# Side-chain changes in a minibinder against 8-oxo-dGTP diphosphatase

The surface covered by this binder lies near the C-terminus of 8-oxo-dGTP diphosphatase from Sporomusaceae. Two short helices present a hydrophobic patch there, bordered by charged side chains and exposed backbone groups. The binder has 70 residues and three helices.

Target sequence: MKQVTAALLLKEGKILIARRPENDDLANCWEFPGGKIEEGETPEACLIREMKEELNIDVNIGSFFVESIFHYQQGTIQLLSYWITWHSGELKPIVHSEVAWVDRDELINYEFAPADIPIVKRLLVTDFFNKMD

Starting binder: QSREIIFKKLEEFLKKNKKFFAEKPKEKGYTEEEVDEVFKKFKKAYLDGLDDEDNYGFIEQMKILRKLIQ

The predicted pose of the binder on its target:
């Protein structure tokens, strides 16, 4: 079972979602940025590395949010999601075709990769604004 | 998370979205009854998925709701 991270990058009541590139198995689906945890790497270290590699930002890792277990044809992944905050760097999508900042009500307008759906469902019943205070 | 808290928060989300997007379905010729049925099915699919690991029904209902309000 592969362990994968997902970032819930919160800024001013919105979170960042990213669109997978066209040359991917789930091309044009949206996701929460992240990546595979490497051997000997913690989920937190993975998120710090992936946010720099994918978005060119330095982040602080917050609390765990929700786990998603998804069964692909090639195997099962464990998707671990965390709240994160942006502290420095200039946000630039390096691997994704585009990004969007969305509030809770806007989430339903996007087609997400199936593995990200449990995160979306949990977000629909989570109050983003109360966490900013 | 208790089911009671989830149910309450889901109802708040759906009420807000139904009110906020009230004009779009009307512009497309949907009746209030048709709109209510879509939101009802979305709520059911969300809650059914809490007991199952299969969210296919929720994904389908999310697509239907998206078409209604876009």
């Amino acid at each position: 079972m592969k362990q994968v991270t997902a970032a819930l990058l919160l800024k001013e009541g919105k979170i960042l979602i990213a669109r997978r590139p066209e040359n991917d198995d789930l091309a044009n689906c949206w996701e929460f940025p992240g990546g595979k945890i490497e051997e000997g790497e913690t989920p937190e270290a993975c998120l710090i590395r992936e946010m720099k590699e994918e978005l060119n930002i330095d982040v602080n890792i917050g609390s765990f949010f929700v786990e998603s277990i998804f069964h692909y044809q090639q195997g099962t992944i464990q998707l671990l999601s965390y709240w994160i905050t942006w502290h420095s760097g200039e946000l630039k999508p390096i691997v994704h075709s585009e990004v969007a900042w969305v509030d809770r009500d806007e989430l339903i307008n996007y087609e997400f990769a199936p593995a990200d759906i449990p995160i979306v469902k949990r977000l629909l019943v989570t109050d983003f604004f109360n966490k900013m205070d | 998370q208790s089911r009671e808290i989830i149910f309450k928060k889901l109802e708040e989300f759906l009420k807000k979205n139904k009110k906020f997007f009230a004009e779009k379905p009307k512009e497309k010729g949907y009746t209030e009854e048709e709109v209510d049925e879509v939101f009802k099915k979305f709520k059911k699919a969300y809650l059914d998925g809490l007991d199952d690991e299969d969210n296919y029904g929720f994904i389908e209902q999310m697509k239907i709701l998206r078409k209604l309000i876009q």

All structures and binding effects described here are model predictions, not experimental findings. Each variant is compared with the parent sequence, meaning the best design so far, and its changes carry forward only where stated.

## Q1M

Binder Q1, at the start of the chain, only grazes target R122. In the model, Q1M renders the binder stickier toward the target. M1 rests against R122, although binder K16 loses its packing with target D105. Methionine probably suits the nonpolar stem of the arginine. Q1M enters the parent sequence.

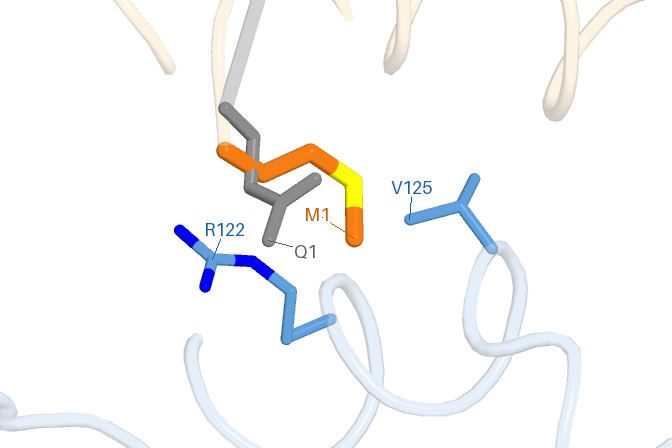
Q1M beside target R122 and V125, with the old side chain gray, the new one orange and target residues blue. Throughout, dashed lines are the polar contacts of just the one model drawn; a bond that most other predictions lack is treated as absent in the text.

## M1Y and I69F

Binder M1 lies against target R122, and binder I69, in helix 3, against target I108. For M1Y with I69F, predicted binding is far lower. No reliable bound structure emerges. One or both rings may be too bulky, but their effects cannot be separated.

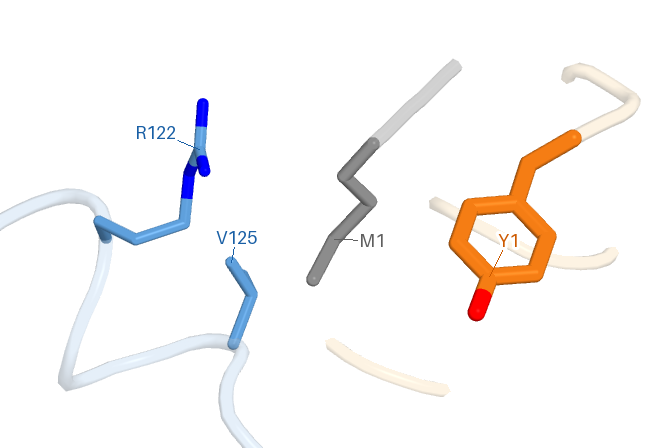
M1Y, overlaid on the parent's pose, with target R122 and V125.

## K63A

Binder K63, in helix 3, forms a salt bridge with target E111. K63A is predicted to underperform the parent sequence by a wide margin, and the model cannot place it with confidence. Losing a positive charge beside an acidic residue may contribute, though this does not show that the bridge itself is essential.

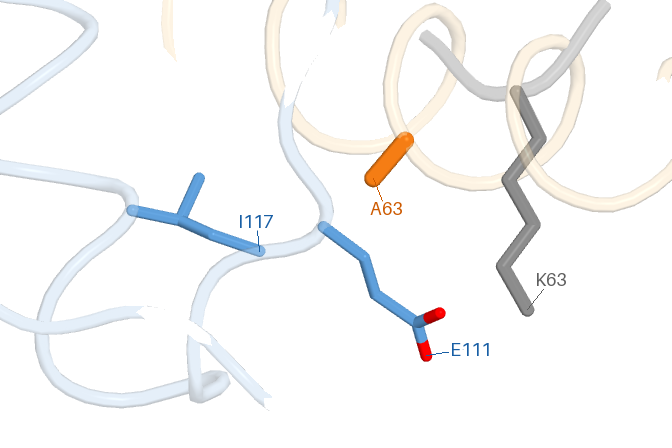
K63A with target E111 and I117.

## F20R

Binder F20, in helix 1, has no consistent contact with the target. Swap in F20R and the design is expected to bind much like the parent sequence. R20 packs against target D105 and hydrogen bonds to its backbone. Other contacts come and go, with the bridge from binder K63 to target E111 among the losses, so the effects may cancel. The change is not kept.

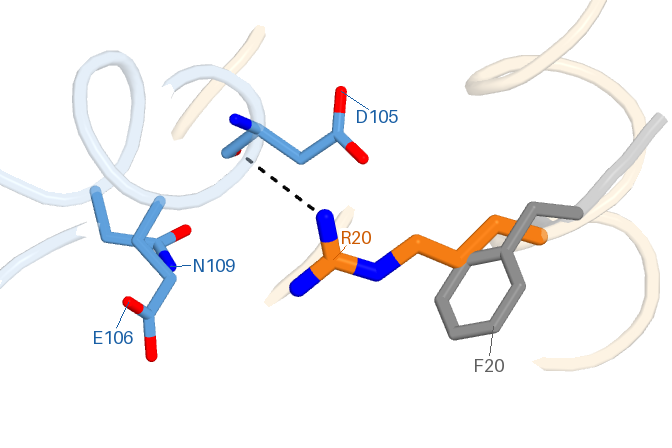
F20R with target D105, E106 and N109.

## F13Y and F42L

Binder F13, in helix 1, sits against target L124, which binder F42 in helix 2 only brushes. Checked in silico, F13Y with F42L looks like a large downgrade. No dependable pose is found. A hydroxyl may be costly to bury at position 13, or the smaller leucine may leave a gap.

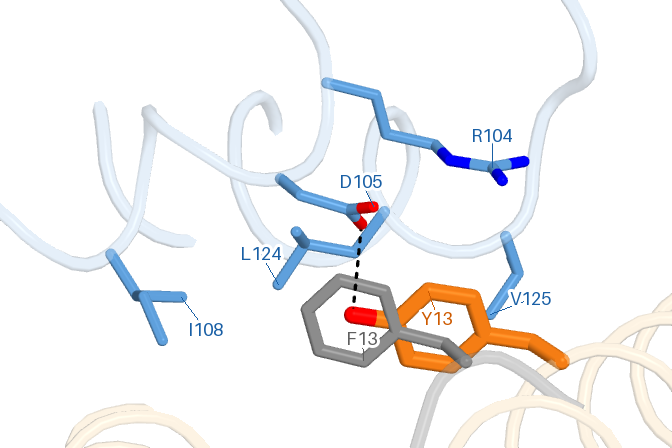
F13Y with target R104, D105, I108, L124 and V125.

## F20R and M62W

Binder F20 lacks a steady partner, while M62, in helix 3, touches target I108. Together, F20R and M62W render the modelled binder stickier. R20 hydrogen bonds to the backbone of target D105, and W62 spreads across target L107, I108, I117, V120 and L124.

Since F20R alone makes little difference, the gain points to tryptophan, at least alongside R20. It probably helps by covering more of the hydrophobic patch. Both changes join the parent sequence.

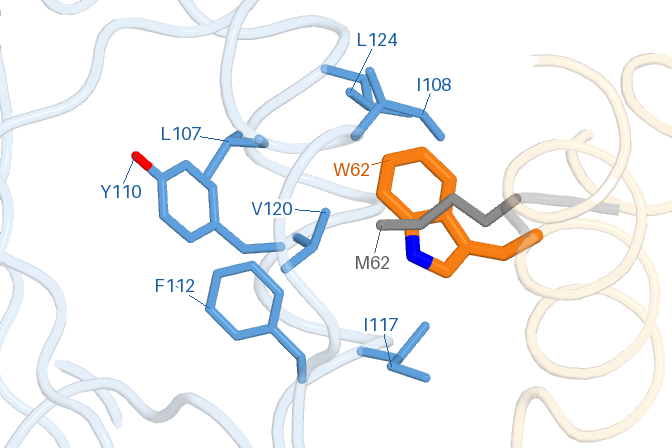
M62W with target L107, I108, I117, V120 and L124.

## L10V and W62Y

Binder L10, in helix 1, skims target V125, and W62 covers the hydrophobic patch. For L10V with W62Y, computed binding is lower. V10 remains at the margin. Y62 hydrogen bonds to the backbone of target L107 and Y110 but no longer packs against L107 or L124. The polar bonds may not repay the lost coverage, although L10V could also contribute.

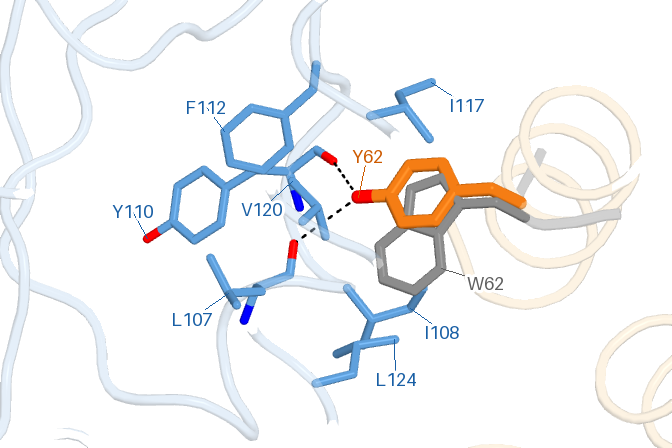
W62Y with target L107, I108, Y110, I117, V120 and L124.

## R20K and W62F

Binder R20 bonds to the backbone of target D105, and W62 reaches both target helices. R20K with W62F falls far short of the parent sequence in predicted binding. The placement of the binder is too uncertain for contacts to explain the drop, and neither change can be singled out.

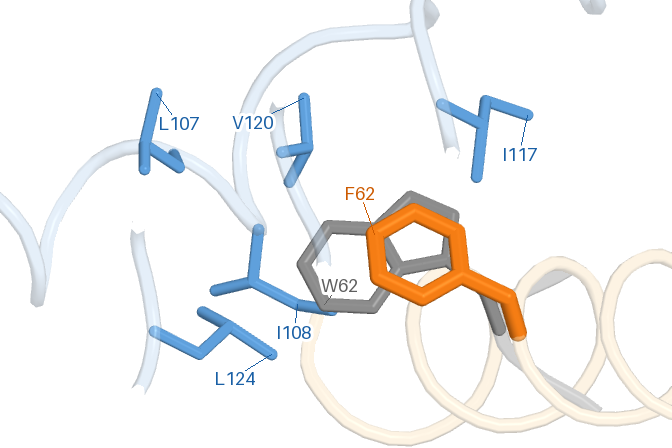
W62F, overlaid on the parent's pose, with target L107, I108, I117, V120 and L124.

## K16F and F58N

Binder K16, in helix 1, forms a salt bridge with target D105. Binder F58, in helix 3, leans on target I117, K121 and L124. Swap in K16F and F58N and the design ends up a much weaker binder in the model. It has no trustworthy pose. The pair removes both a complementary charge and a hydrophobic contact, and either loss could matter.

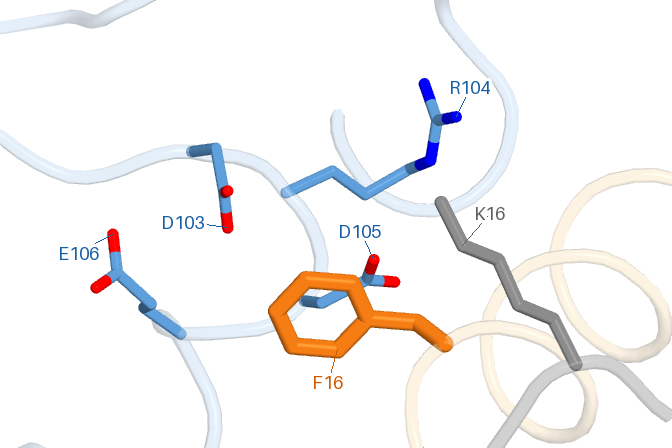
K16F, overlaid on the parent's pose, with target D103, R104, D105 and E106.

## F21Y and W62M

Binder F21, in helix 1, touches target I108, part of the patch under binder W62. Checked computationally, F21Y with W62M looks like an upgrade. Y21 keeps the I108 contact and adds hydrogen bonds to target N109 and the D105 backbone. M62 meets target I108, F112 and V120, while binder R20 gains a salt bridge with target D103.

This sequence differs from the earlier F20R variant only by F21Y, which suggests that tyrosine supplies the gain. Its ring can stay on the hydrophobic patch while its hydroxyl reaches the polar rim. Both changes carry forward.

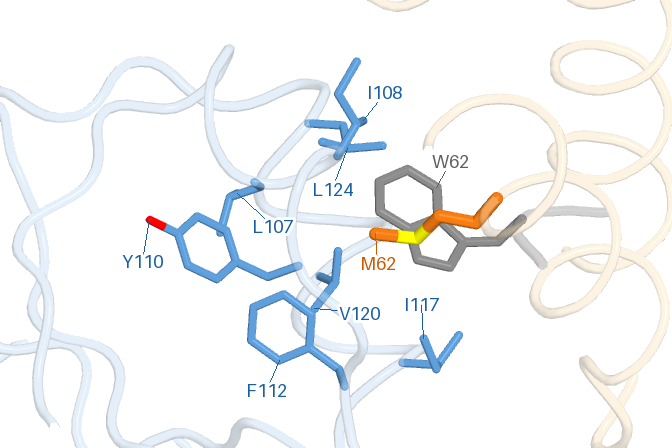
W62M with target L107, I108, F112, I117, V120 and L124.

## Y46F and I59Q

Binder Y46, in helix 2, packs against target K121 and hydrogen bonds with it through both its backbone and its hydroxyl. Binder I59, in helix 3, contacts target P114 and I117. Y46F with I59Q renders the binder less sticky in the prediction. F46 touches target K121, L124 and V125 but loses the hydroxyl's bond to the K121 backbone, and Q59 retains only I117. Either loss could account for the decline.

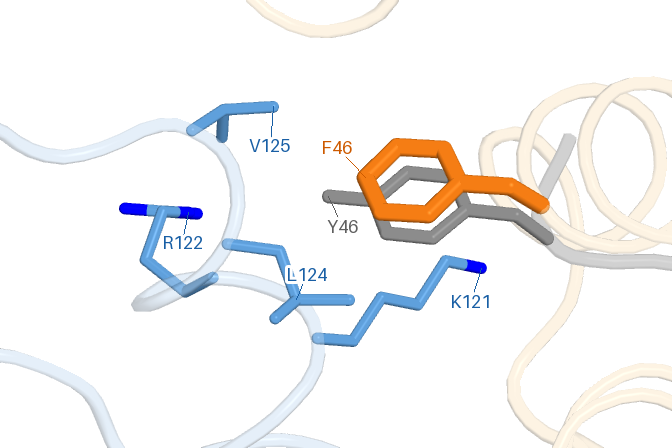
Y46F with target K121, R122, L124 and V125.

## R20K

Binder R20 now forms salt bridges with target D103, D105 and E106. For R20K, predicted binding is about steady. K20 keeps only the packing against D105, suggesting that these particular bridges add little, perhaps because water competes for them. The parent sequence retains arginine.

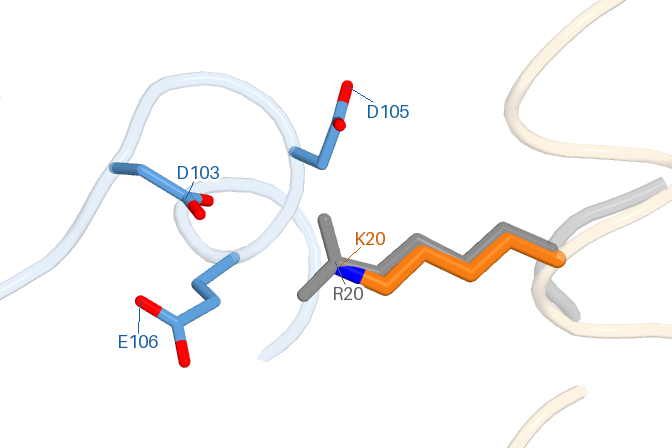
R20K with target D103, D105 and E106.

## E53N

Binder E53, in the loop before helix 3, makes glancing contact with target H71. E53N roughly matches the parent sequence in computed binding and is not adopted. N53 just brushes the target's I69, so the position seems too peripheral to matter much.

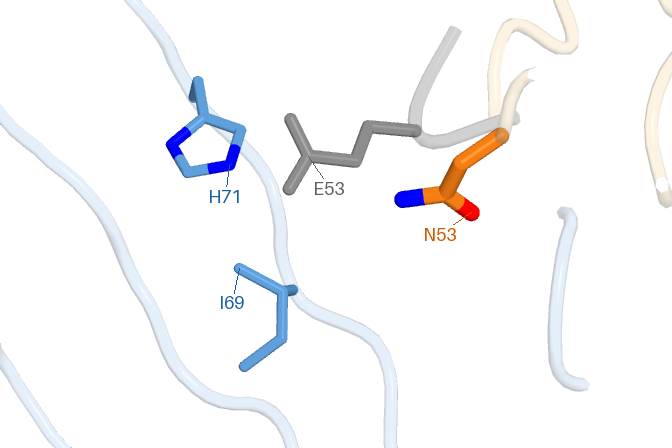
E53N with target I69 and H71.

## L50E and F58S

Binder L50, in helix 2, scarcely reaches target K121, while F58 presses on target I117 and K121. Swap in L50E and F58S and the result is a far weaker predicted binder. The model settles on no convincing complex. Serine probably cannot replace the ring's packing, though the new charge at position 50 may also be disruptive.

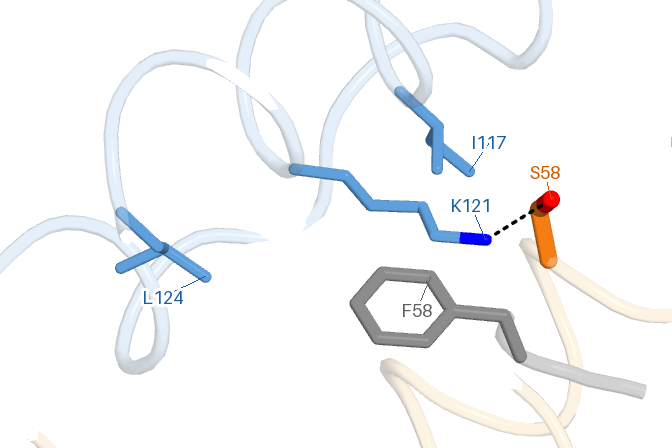
F58S with target I117, K121 and L124.

## F58H

Binder F58 offers a nonpolar ring to target I117 and K121. Tested in silico, F58H looks like a severe downgrade. H58 packs against target P118 and K121 and hydrogen bonds to K121, but leaves I117. Binder N55 also loses its hold on I117 and K121. With only one residue changed, the likely lesson is that this site prefers a hydrophobic ring to a polar one, even one that adds a hydrogen bond.

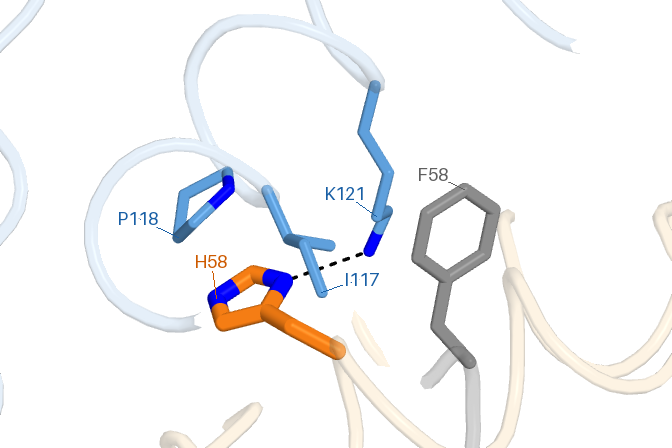
F58H, with the parent overlaid on the variant's pose, beside target I117, P118 and K121.

## Y46S

Binder Y46 holds target K121 through packing and hydrogen bonds. Y46S renders the modelled binder far less sticky. S46 hardly reaches target K121 or L124, and added packing by binder Y56 and F58 does not compensate. Serine retains a hydroxyl but appears too short to deliver it to the target backbone, and it lacks the ring's surface.

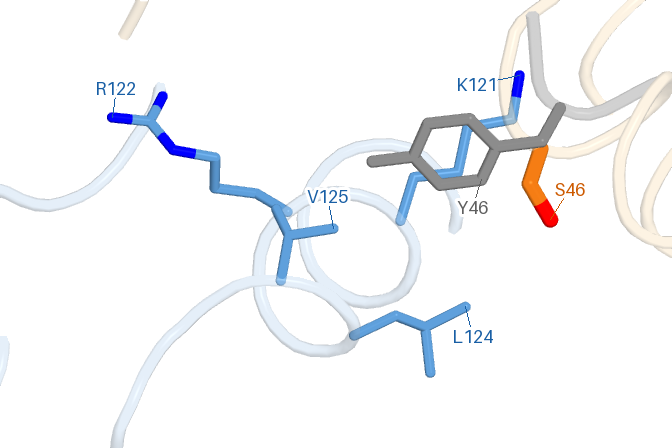
Y46S with target K121, R122, L124 and V125.

## I59M

Binder I59 rests on target P114 and I117. For I59M, expected binding is essentially unchanged. M59 touches the same residues, so a hydrophobic side chain of similar size seems to serve equally well. Isoleucine stays.

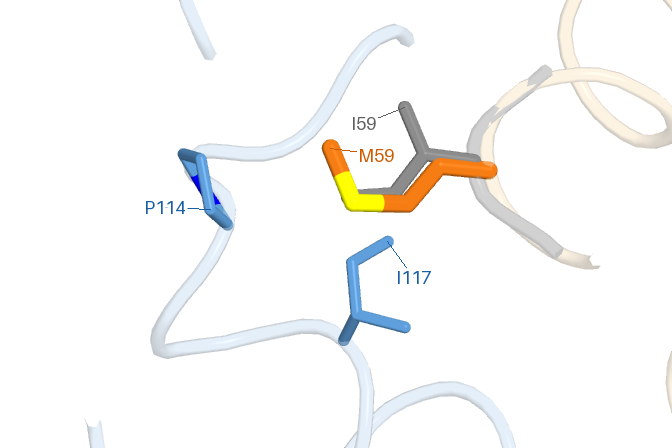
I59M with target P114 and I117.

## P25I

Binder P25, in helix 1, makes no lasting target contact. P25I is predicted to perform about as well as the parent sequence and is not kept. I25 also stays clear of the target, which probably explains the lack of effect despite some reshuffled salt bridges elsewhere.

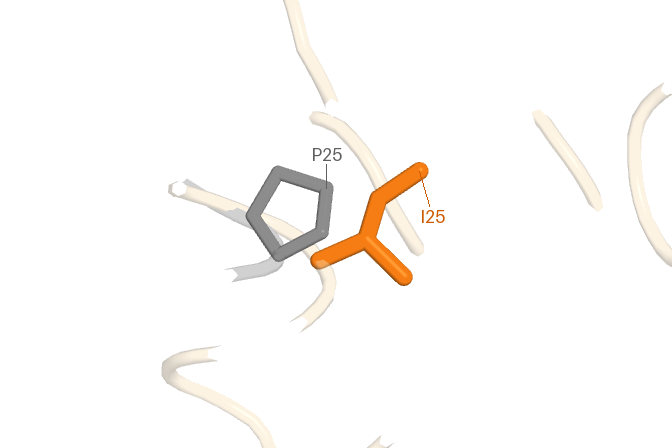
P25I, with no target residue near enough to draw.

## The resulting design

The best design overall is the variant made with F21Y and W62M. It differs from the start by Q1M, F20R and F21Y, with position 62 back at methionine. Its predicted binding is far better than that of the starting binder, and its interface is modelled with confidence.

Final binder: MSREIIFKKLEEFLKKNKKRYAEKPKEKGYTEEEVDEVFKKFKKAYLDGLDDEDNYGFIEQMKILRKLIQ

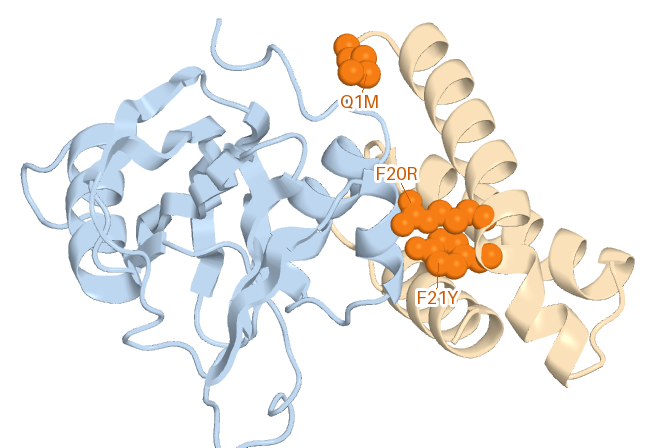
The final complex, with the target pale blue, the binder pale orange and side chains that differ from the start as orange spheres.

## What this target wants from a binder

The predictions favor hydrophobic cover over target I108, I117, V120 and L124, supplied by binder F13, F42, F58, I59, M62, L65 and I69. Position 58 does best with phenylalanine among the residues tried. Position 59 accepts isoleucine or methionine, and position 62 works with methionine or tryptophan. At the edge, methionine is preferred to glutamine at position 1, against target R122.

Around that patch, the predictions favor tyrosines that both pack and hydrogen bond: binder Y21 against target D105, I108 and N109, and binder Y46 against target K121. Basic binder residues complement the acidic rim, with K16 and R20 near target D105, and K63 and R66 near target E111. Position 20 takes lysine about as well as arginine, and peripheral positions 25 and 53 tolerate the changes tried.

The clearest things to avoid in the modelled binder are a polar residue at 58, a small one at 46 and alanine at 63. Changes at 13, 16 and 69, and tyrosine or phenylalanine at 62, also call for caution, although each appears only alongside a second change.